The starting design is a 79-residue minibinder that lays its strands and neighbouring loops against the DUF2510 domain-containing protein of Arachnia propionica.

Target sequence: MAIAVPDGWVLLDREEVNDPRSLVIASSHHLPPVEGIQIHNSPPDVEDAHGPDNDMEFQRDQMVSSLLKTDYASSVRALEPRMIGGTQAWGYSAMITYRDGSTVPTQNWMLWREDGHWSIDVKGFANTSVIPAELIGALDTISFIRPSGTPAAPYTVTTASPSPGPSPSVTES

Starting design: MSLYVKNILDGSLVLFYKGIQYLVEYEEEEEIEDNKKILNLTVTLKDKKGKEVKLKIRVRMFLEPNSLGVSYKAEEIKQ

Computed backbone of the complex, before any changes:
């Protein structure tokens, strides 16, 4: 999987992300990250699946129904399905109110591929109502490329402009 | 293993179990280890067919409740 990092955002490195199957784009290197994008891949476990693993509409609707019952999620909406990396994705949005009273706009997108479940979480800045457009626009840049026979990392980073300074994570395959 | 969690806020997380996401609400955890919150949860899930699945899980997560969802590996503590 590849994604372009928007101008003004940073890709967190492997040491900053405590999950080898997650990619995190954040506003800064301050940890833990708050606003940005997290992409997570969970490999398939088809032996334990209850029906088709591509029932993303059911999963979206279950999450929406669950969030509507909380006292911290508001403006909960199923989003229209869209294409992400050539695969149909199912999403919802919500405003999350934290215990300090701050509110954060969020989206979650889910899709299923032969390499498993993909979850894409997008969060905007606290006490705003709209996710920064560049984060939503980055979803349009997602492409799914998987090295044949080598499940090393689920993602590849593509910067908006070439830079010789940052080396990509050296991926042992 | 298909068992992992994403943080939402204190008292709520998303559990990914066998290809399905579940919203799980929990009471605030008292245990802190190595600057992480430790949760020992008993969770009852309903699959698409309405069958109940009961899990005991142990989760380590950041102390900050509003972090962008860094996925945490969770362990099933035998049923």
């Amino acid at each position: 999987m590849a994604i372009a990092v928007p101008d003004g955002w940073v890709l967190l490195d492997r040491e900053e992300v405590n999950d080898p199957r997650s990619l995190v784009i954040a506003s800064s290197h301050h940890l833990p990250p708050v606003e940005g994008i997290q992409i997570h891949n969970s490999p398939p476990d088809v032996e334990d699946a209850h029906g088709p693993d591509n029932d993303m509409e059911f999963q979206r609707d279950q999450m929406v129904s669950s969030l509507l019952k909380t006292d911290y999620a508001s403006s909960v909406r199923a989003l229209e399905p869209r294409m992400i990396g050539g695969t149909q994705a199912w999403g919802y949005s919500a405003m999350i109110t934290y215990r300090d009273g701050s509110t954060v706009p969020t989206q979650n997108w889910m899709l299923w591929r032969e390499d498993g479940h993909w979850s894409i979480d997008v969060k905007g800045f606290a006490n705003t109502s709209v996710i920064p457009a560049e984060l939503i626009g980055a979803l349009d840049t997602i492409s799914f490329i998987r090295p044949s026979g080598t499940p090393a990392a689920p993602y590849t980073v593509t910067t908006a402009s070439p830079s010789p300074g940052p080396s990509p994570s050296v991926t042992e395959s | 293993m298909s068992l992992y969690v994403k943080n939402i806020l204190d008292g709520s997380l998303v559990l990914f179990y066998k290809g399905i996401q579940y919203l799980v609400e929990y009471e605030e955890e008292e245990e802190i280890e190595d600057n992480k919150k430790i949760l020992n949860l008993t969770v009852t899930l309903k699959d698409k067919k309405g069958k109940e699945v009961k899990l005991k899980i142990r989760v380590r997560m950041f102390l900050e409740p509003n972090s962008l969802g860094v996925s945490y590996k969770a362990e099933e503590i035998k049923q």

The binder's third strand runs along the target helix carrying Gln59, Met63 and Leu67. Its first two strands reach the target's sheet and the Tyr72 loop, while its seventh meets target Gln38 and His40. All structures and binding effects described here are computed, not measured in a laboratory. Each trial mutates the reference, the best binder so far, and mutations are kept only where stated.

## Trial 1: Ser12 and Gly19

What happens with p.Ser12Phe and p.Gly19Leu together?

The variant is predicted to bind far more weakly. In the reference, Ser12 hydrogen-bonds to target Tyr72, and the backbone of loop residue Gly19 to target Gln59. Larger side chains may crowd these sites, but the variant cannot be placed reliably, and neither mutation can be singled out.

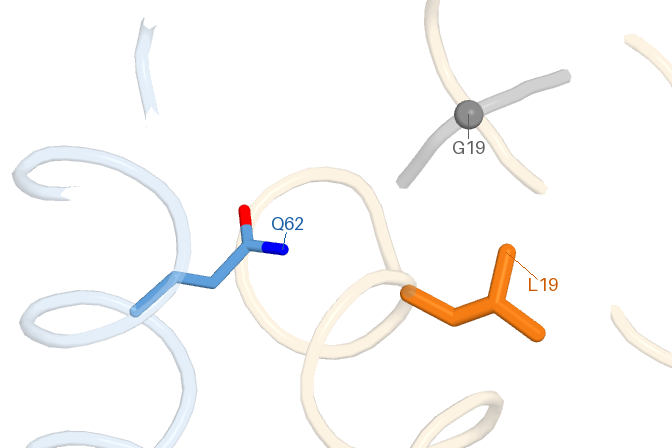
The p.Gly19Leu variant is laid onto the reference pose near target Gln62, with the old residue gray, the new orange and the target blue. Throughout, dashed lines are the polar contacts of just the one model drawn; only those that persist from model to model count as bonds in the text.

## Trial 2: Tyr4

Does p.Tyr4Leu, in the first strand, make a difference?

Predicted binding is essentially unchanged. Tyrosine rests against target His40 and Ser42, while leucine keeps only His40, suggesting that an aromatic ring is dispensable here. Tyr4 stays.

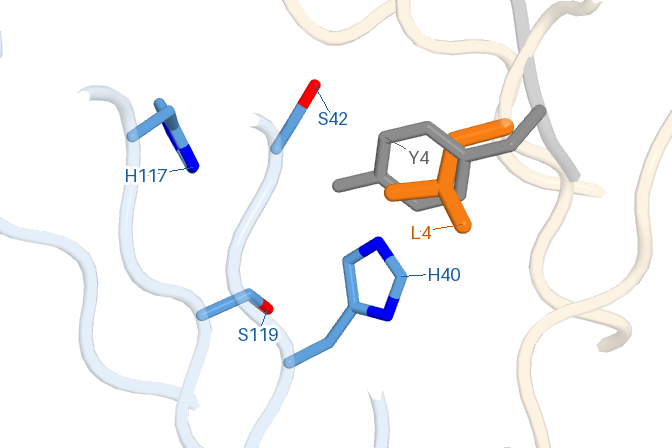
Mutation p.Tyr4Leu is shown with target His40, Ser42, His117 and Ser119.

## Trial 3: Phe16 and Lys18

How do p.Phe16Val and p.Lys18Glu fare?

The predicted effect is negative. Binder Phe16 normally lies against target Ser42 and His117, and Lys18 against target Asp48. Valine may cover less surface and glutamate may repel the aspartate, but with no dependable pose both ideas are tentative.

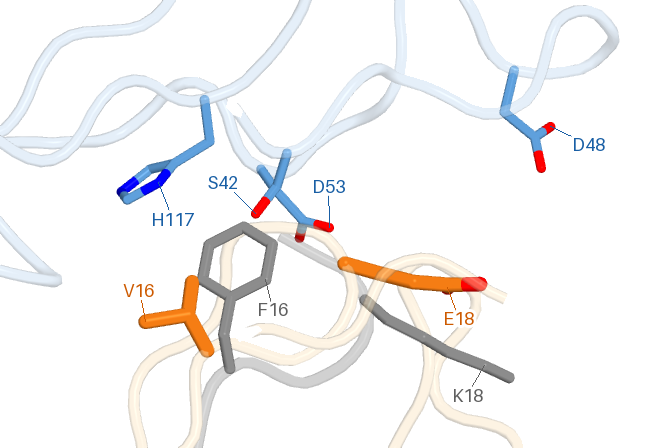
Mutations p.Phe16Val and p.Lys18Glu appear with target Ser42, Asp48, Asp53 and His117.

## Trial 4: Ser71

What does p.Ser71Ile do in the seventh strand?

It is expected to help, and it enters the reference. Serine hydrogen-bonds to target Gln38 and His40, whereas isoleucine packs against both. Polar side chains also offer flat faces, and covering them may be worth more than hydrogen bonds that water can replace.

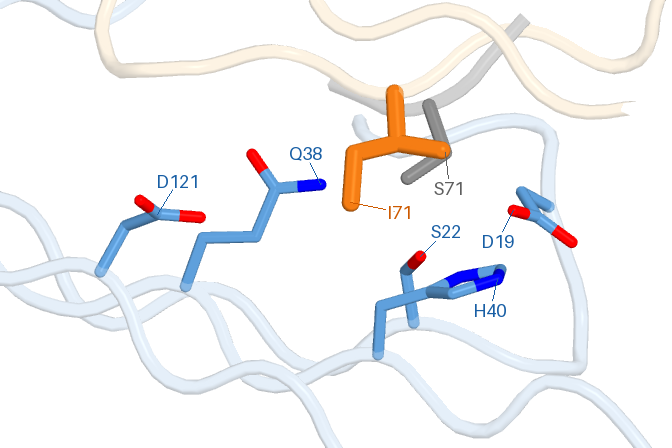
Target Asp19, Gln38 and His40 are drawn around p.Ser71Ile.

## Trial 5: Leu23 and Glu64

What follows from p.Leu23Tyr with p.Glu64Ile?

This design is predicted to bind worse. Leu23 sits against Met63, Ser66 and Leu67 of the target helix. Tyrosine loses Leu67, and nearby binder Gln21 also loses contacts, suggesting that the ring fits awkwardly. Position 64 gives up target Pro32, however, so either mutation may be responsible.

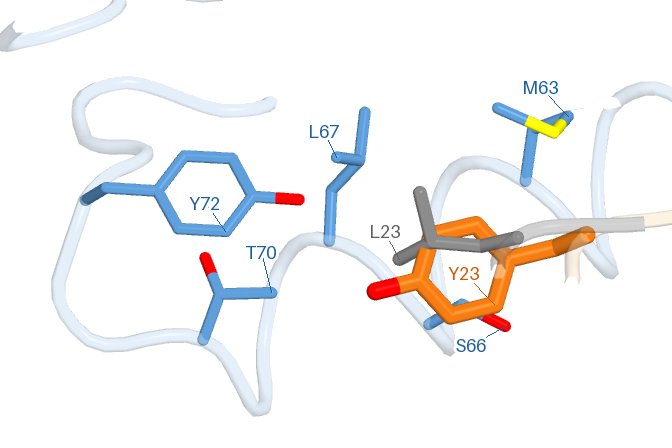
Mutation p.Leu23Tyr is shown beside target Met63, Ser66 and Leu67.

## Trial 6: Ser12

How does p.Ser12Tyr behave on its own?

It is expected to hurt badly. The new ring still touches target Tyr72, but serine's hydrogen bond to it is gone. Tyrosine holds its hydroxyl much farther from the backbone, so this site probably needs a short polar side chain.

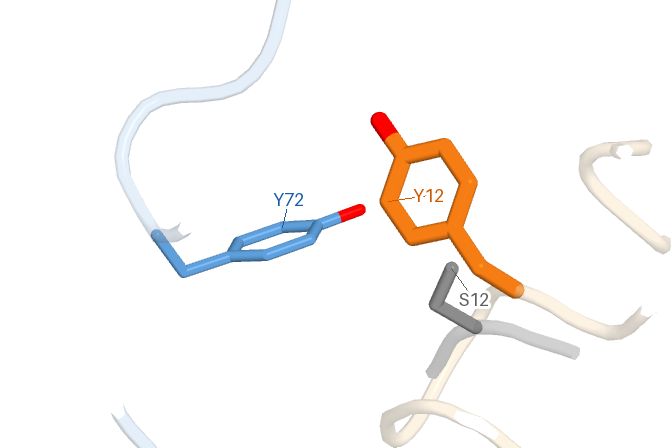
Mutation p.Ser12Tyr appears beside target Tyr72.

## Trial 7: Ile8

What is the effect of p.Ile8Lys in the first strand?

The predicted effect is strongly negative. Isoleucine packs against target Tyr72, while lysine only grazes target Tyr92 and Asn108. Binder Tyr4, Lys6 and Phe16 also lose packing. The likely cost is exchanging a hydrophobic contact for a charge without a partner.

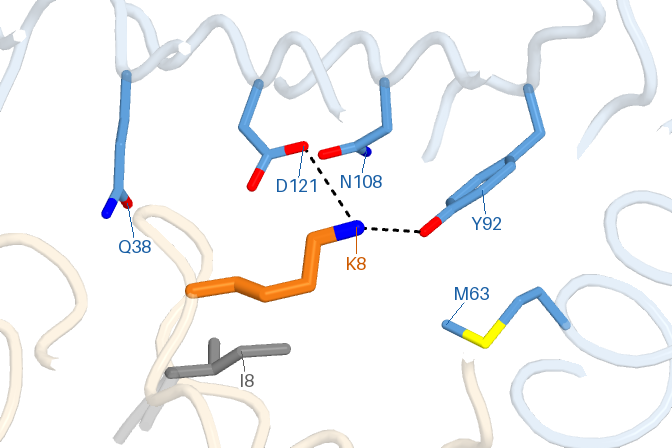
Mutation p.Ile8Lys is shown near target Tyr92 and Asn108, with the old binder laid onto the new pose.

## Trial 8: Val14

What comes of p.Val14Leu in the second strand?

The variant is predicted to bind more weakly. Valine scarcely reaches target Met63, and leucine packs against it. Yet binder Ile8 loses target Tyr72, Gln21 loses target Met110, and Lys18 loses a salt bridge to target Glu47. The extra bulk may displace more than it adds.

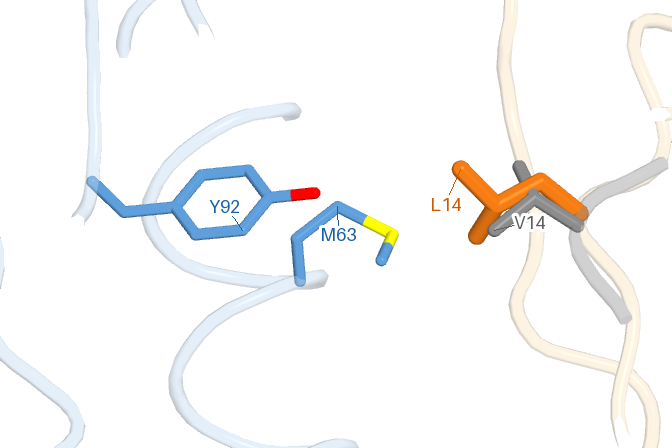
Target Met63 and Tyr92 accompany p.Val14Leu.

## Trial 9: Lys6

How does the binder respond to p.Lys6Tyr?

It is predicted to bind worse. Lys6 forms a salt bridge with Asp121 in the target's sheet. Uncharged tyrosine merely brushes that residue and target Tyr92 and Asn108, so the lost ion pair plausibly contributes.

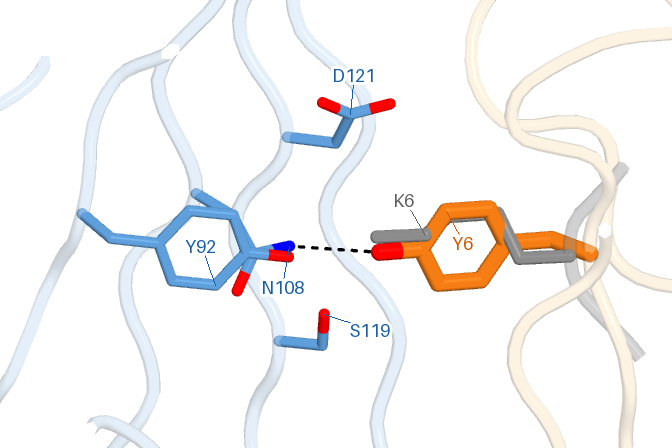
Mutation p.Lys6Tyr is drawn with target Tyr92, Asn108, Ser119 and Asp121.

## Trial 10: Lys6 again

What about p.Lys6Arg?

This variant is predicted to bind far worse. Arginine keeps the salt bridge to target Asp121 and adds a hydrogen bond to target Ser119, although lysine's packing on Asp121 disappears and binder Gln21 loses target Met110. These contacts do not explain so large a drop, but charge alone appears insufficient.

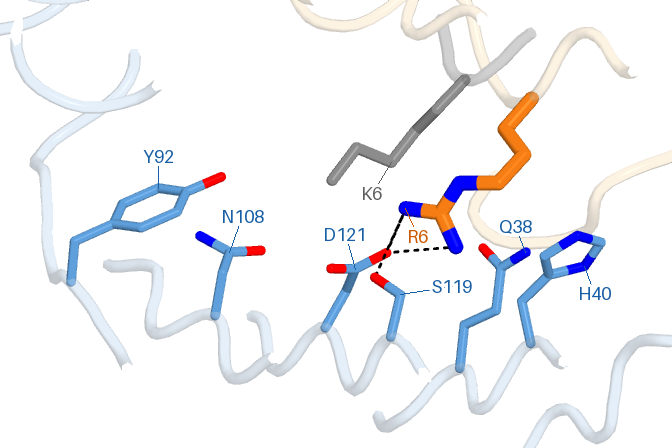
Mutation p.Lys6Arg appears among target Gln38, His40, Ser119 and Asp121.

## Trial 11: Ser12 and Leu23

What do p.Ser12Val and p.Leu23Ser do together?

They are expected to hurt greatly. Valine lacks the hydroxyl that bonds to target Tyr72, and serine offers the target helix little hydrophobic surface. Either could matter, though the variant's pose is too uncertain to supply contacts.

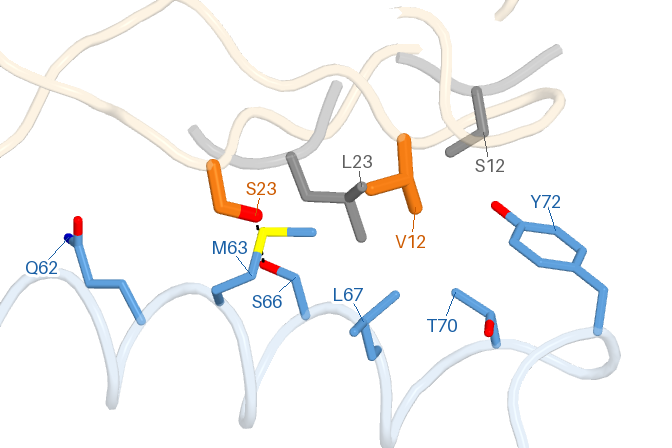
Mutations p.Ser12Val and p.Leu23Ser are shown with target Met63, Ser66, Leu67 and Tyr72.

## Trial 12: Leu23

How does p.Leu23Ala fare alone?

The design is predicted to bind much more weakly. Alanine retains target Met63 but loses Ser66 and Leu67, and binder Gln21 loses its backbone hydrogen bond to target Gln62. Leucine's reach and shape seem to seat this strand against the helix.

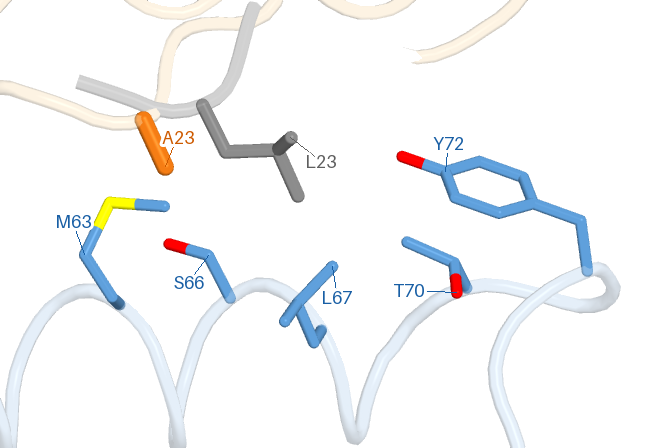
Target Met63, Ser66 and Leu67 are drawn beside p.Leu23Ala.

## Trial 13: Met1 and Ile20

What results from p.Met1Ser with p.Ile20Asn?

The variant is predicted to bind far more tightly and becomes the reference. Met1 hardly contacts target Asp45, whereas serine hydrogen-bonds to it. Asn20 preserves isoleucine's packing against target Gln59 and adds a hydrogen bond, while binder Gln21 gains bonds to target Asn108 and Ser119. Pairing polar groups probably helps, but the two mutations' contributions cannot be separated.

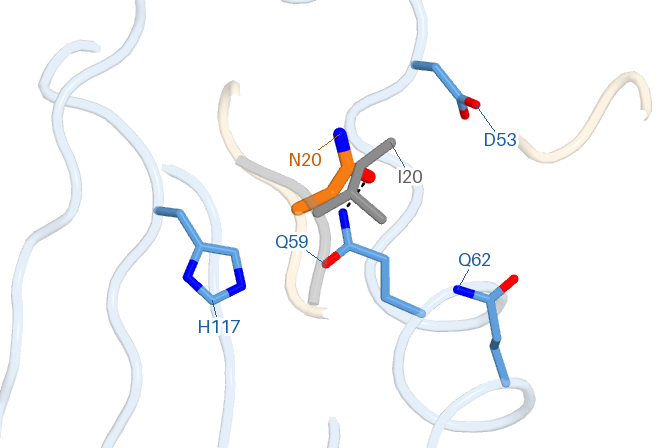
Mutation p.Ile20Asn is shown with target Asp53, Gln59, Gln62 and His117.

## Trial 14: Leu23 and Leu68

What happens when p.Leu23Ala accompanies p.Leu68Phe?

The predicted effect is negative. In its loop, binder Phe68 keeps leucine's contact with target Tyr98 and adds Ile96 and Lys123. Ala23 again loses target Ser66 and Leu67. Trial 12 makes alanine the likely liability, leaving phenylalanine's own effect unknown.

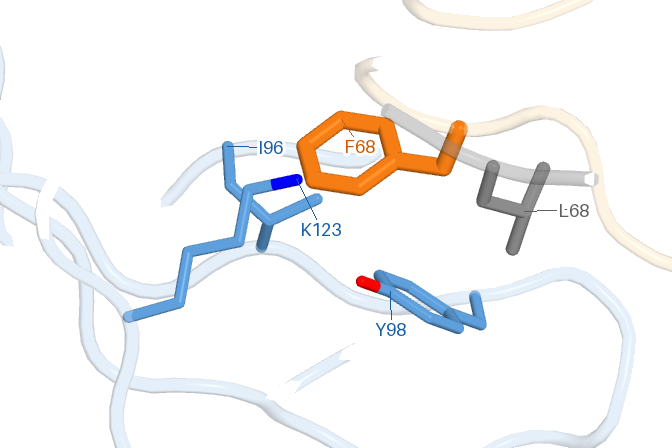
Mutation p.Leu68Phe appears with target Ile96, Tyr98 and Lys123.

## Trial 15: Tyr4 and Glu25

How do p.Tyr4Phe and p.Glu25Asp perform?

The pair is expected to hurt severely. In this reference, Tyr4 contacts target Asp19, Arg21, His40 and Ser42, and removing its hydroxyl loses Asp19. Shortening Glu25 removes faint contacts with target Thr70 and Tyr72. These small changes do not readily explain the outcome, and neither mutation is isolated.

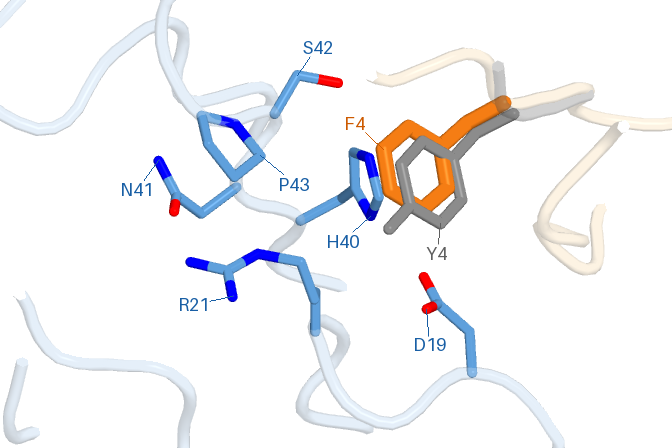
Mutation p.Tyr4Phe is drawn with target Asp19, Arg21, His40 and Ser42.

## The resulting design

The best design carries p.Met1Ser, p.Ile20Asn and p.Ser71Ile. It has a confidently modelled interface and is predicted to bind far better than the start.

Final sequence: SSLYVKNILDGSLVLFYKGNQYLVEYEEEEEIEDNKKILNLTVTLKDKKGKEVKLKIRVRMFLEPNSLGVIYKAEEIKQ

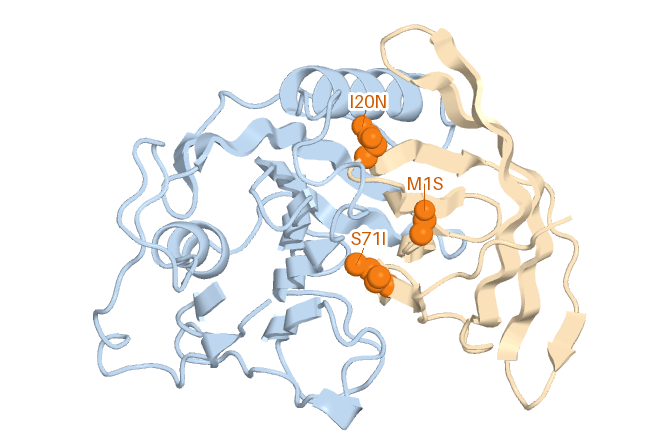
The final complex shows the target in pale blue, the binder in pale orange and the changed side chains as orange spheres.

The predictions favor aliphatic binder side chains of the appropriate size: Leu23 against the target helix, Ile8 against target Tyr72, and Ile71 across target Gln38 and His40. They also favor well-placed polar groups: Lys6 paired with target Asp121, a small Ser12 bonded to target Tyr72 and, tested only together, Ser1 and Asn20 bonded to target Asp45 and Gln59. Binder Gln21, never mutated, links the target's helix and sheet, while position 4 tolerates leucine in the starting design.

The predictions argue against enlarging binder positions 12 or 14, shrinking Leu23, putting lysine at position 8, or replacing Lys6 with tyrosine or even the similarly charged arginine.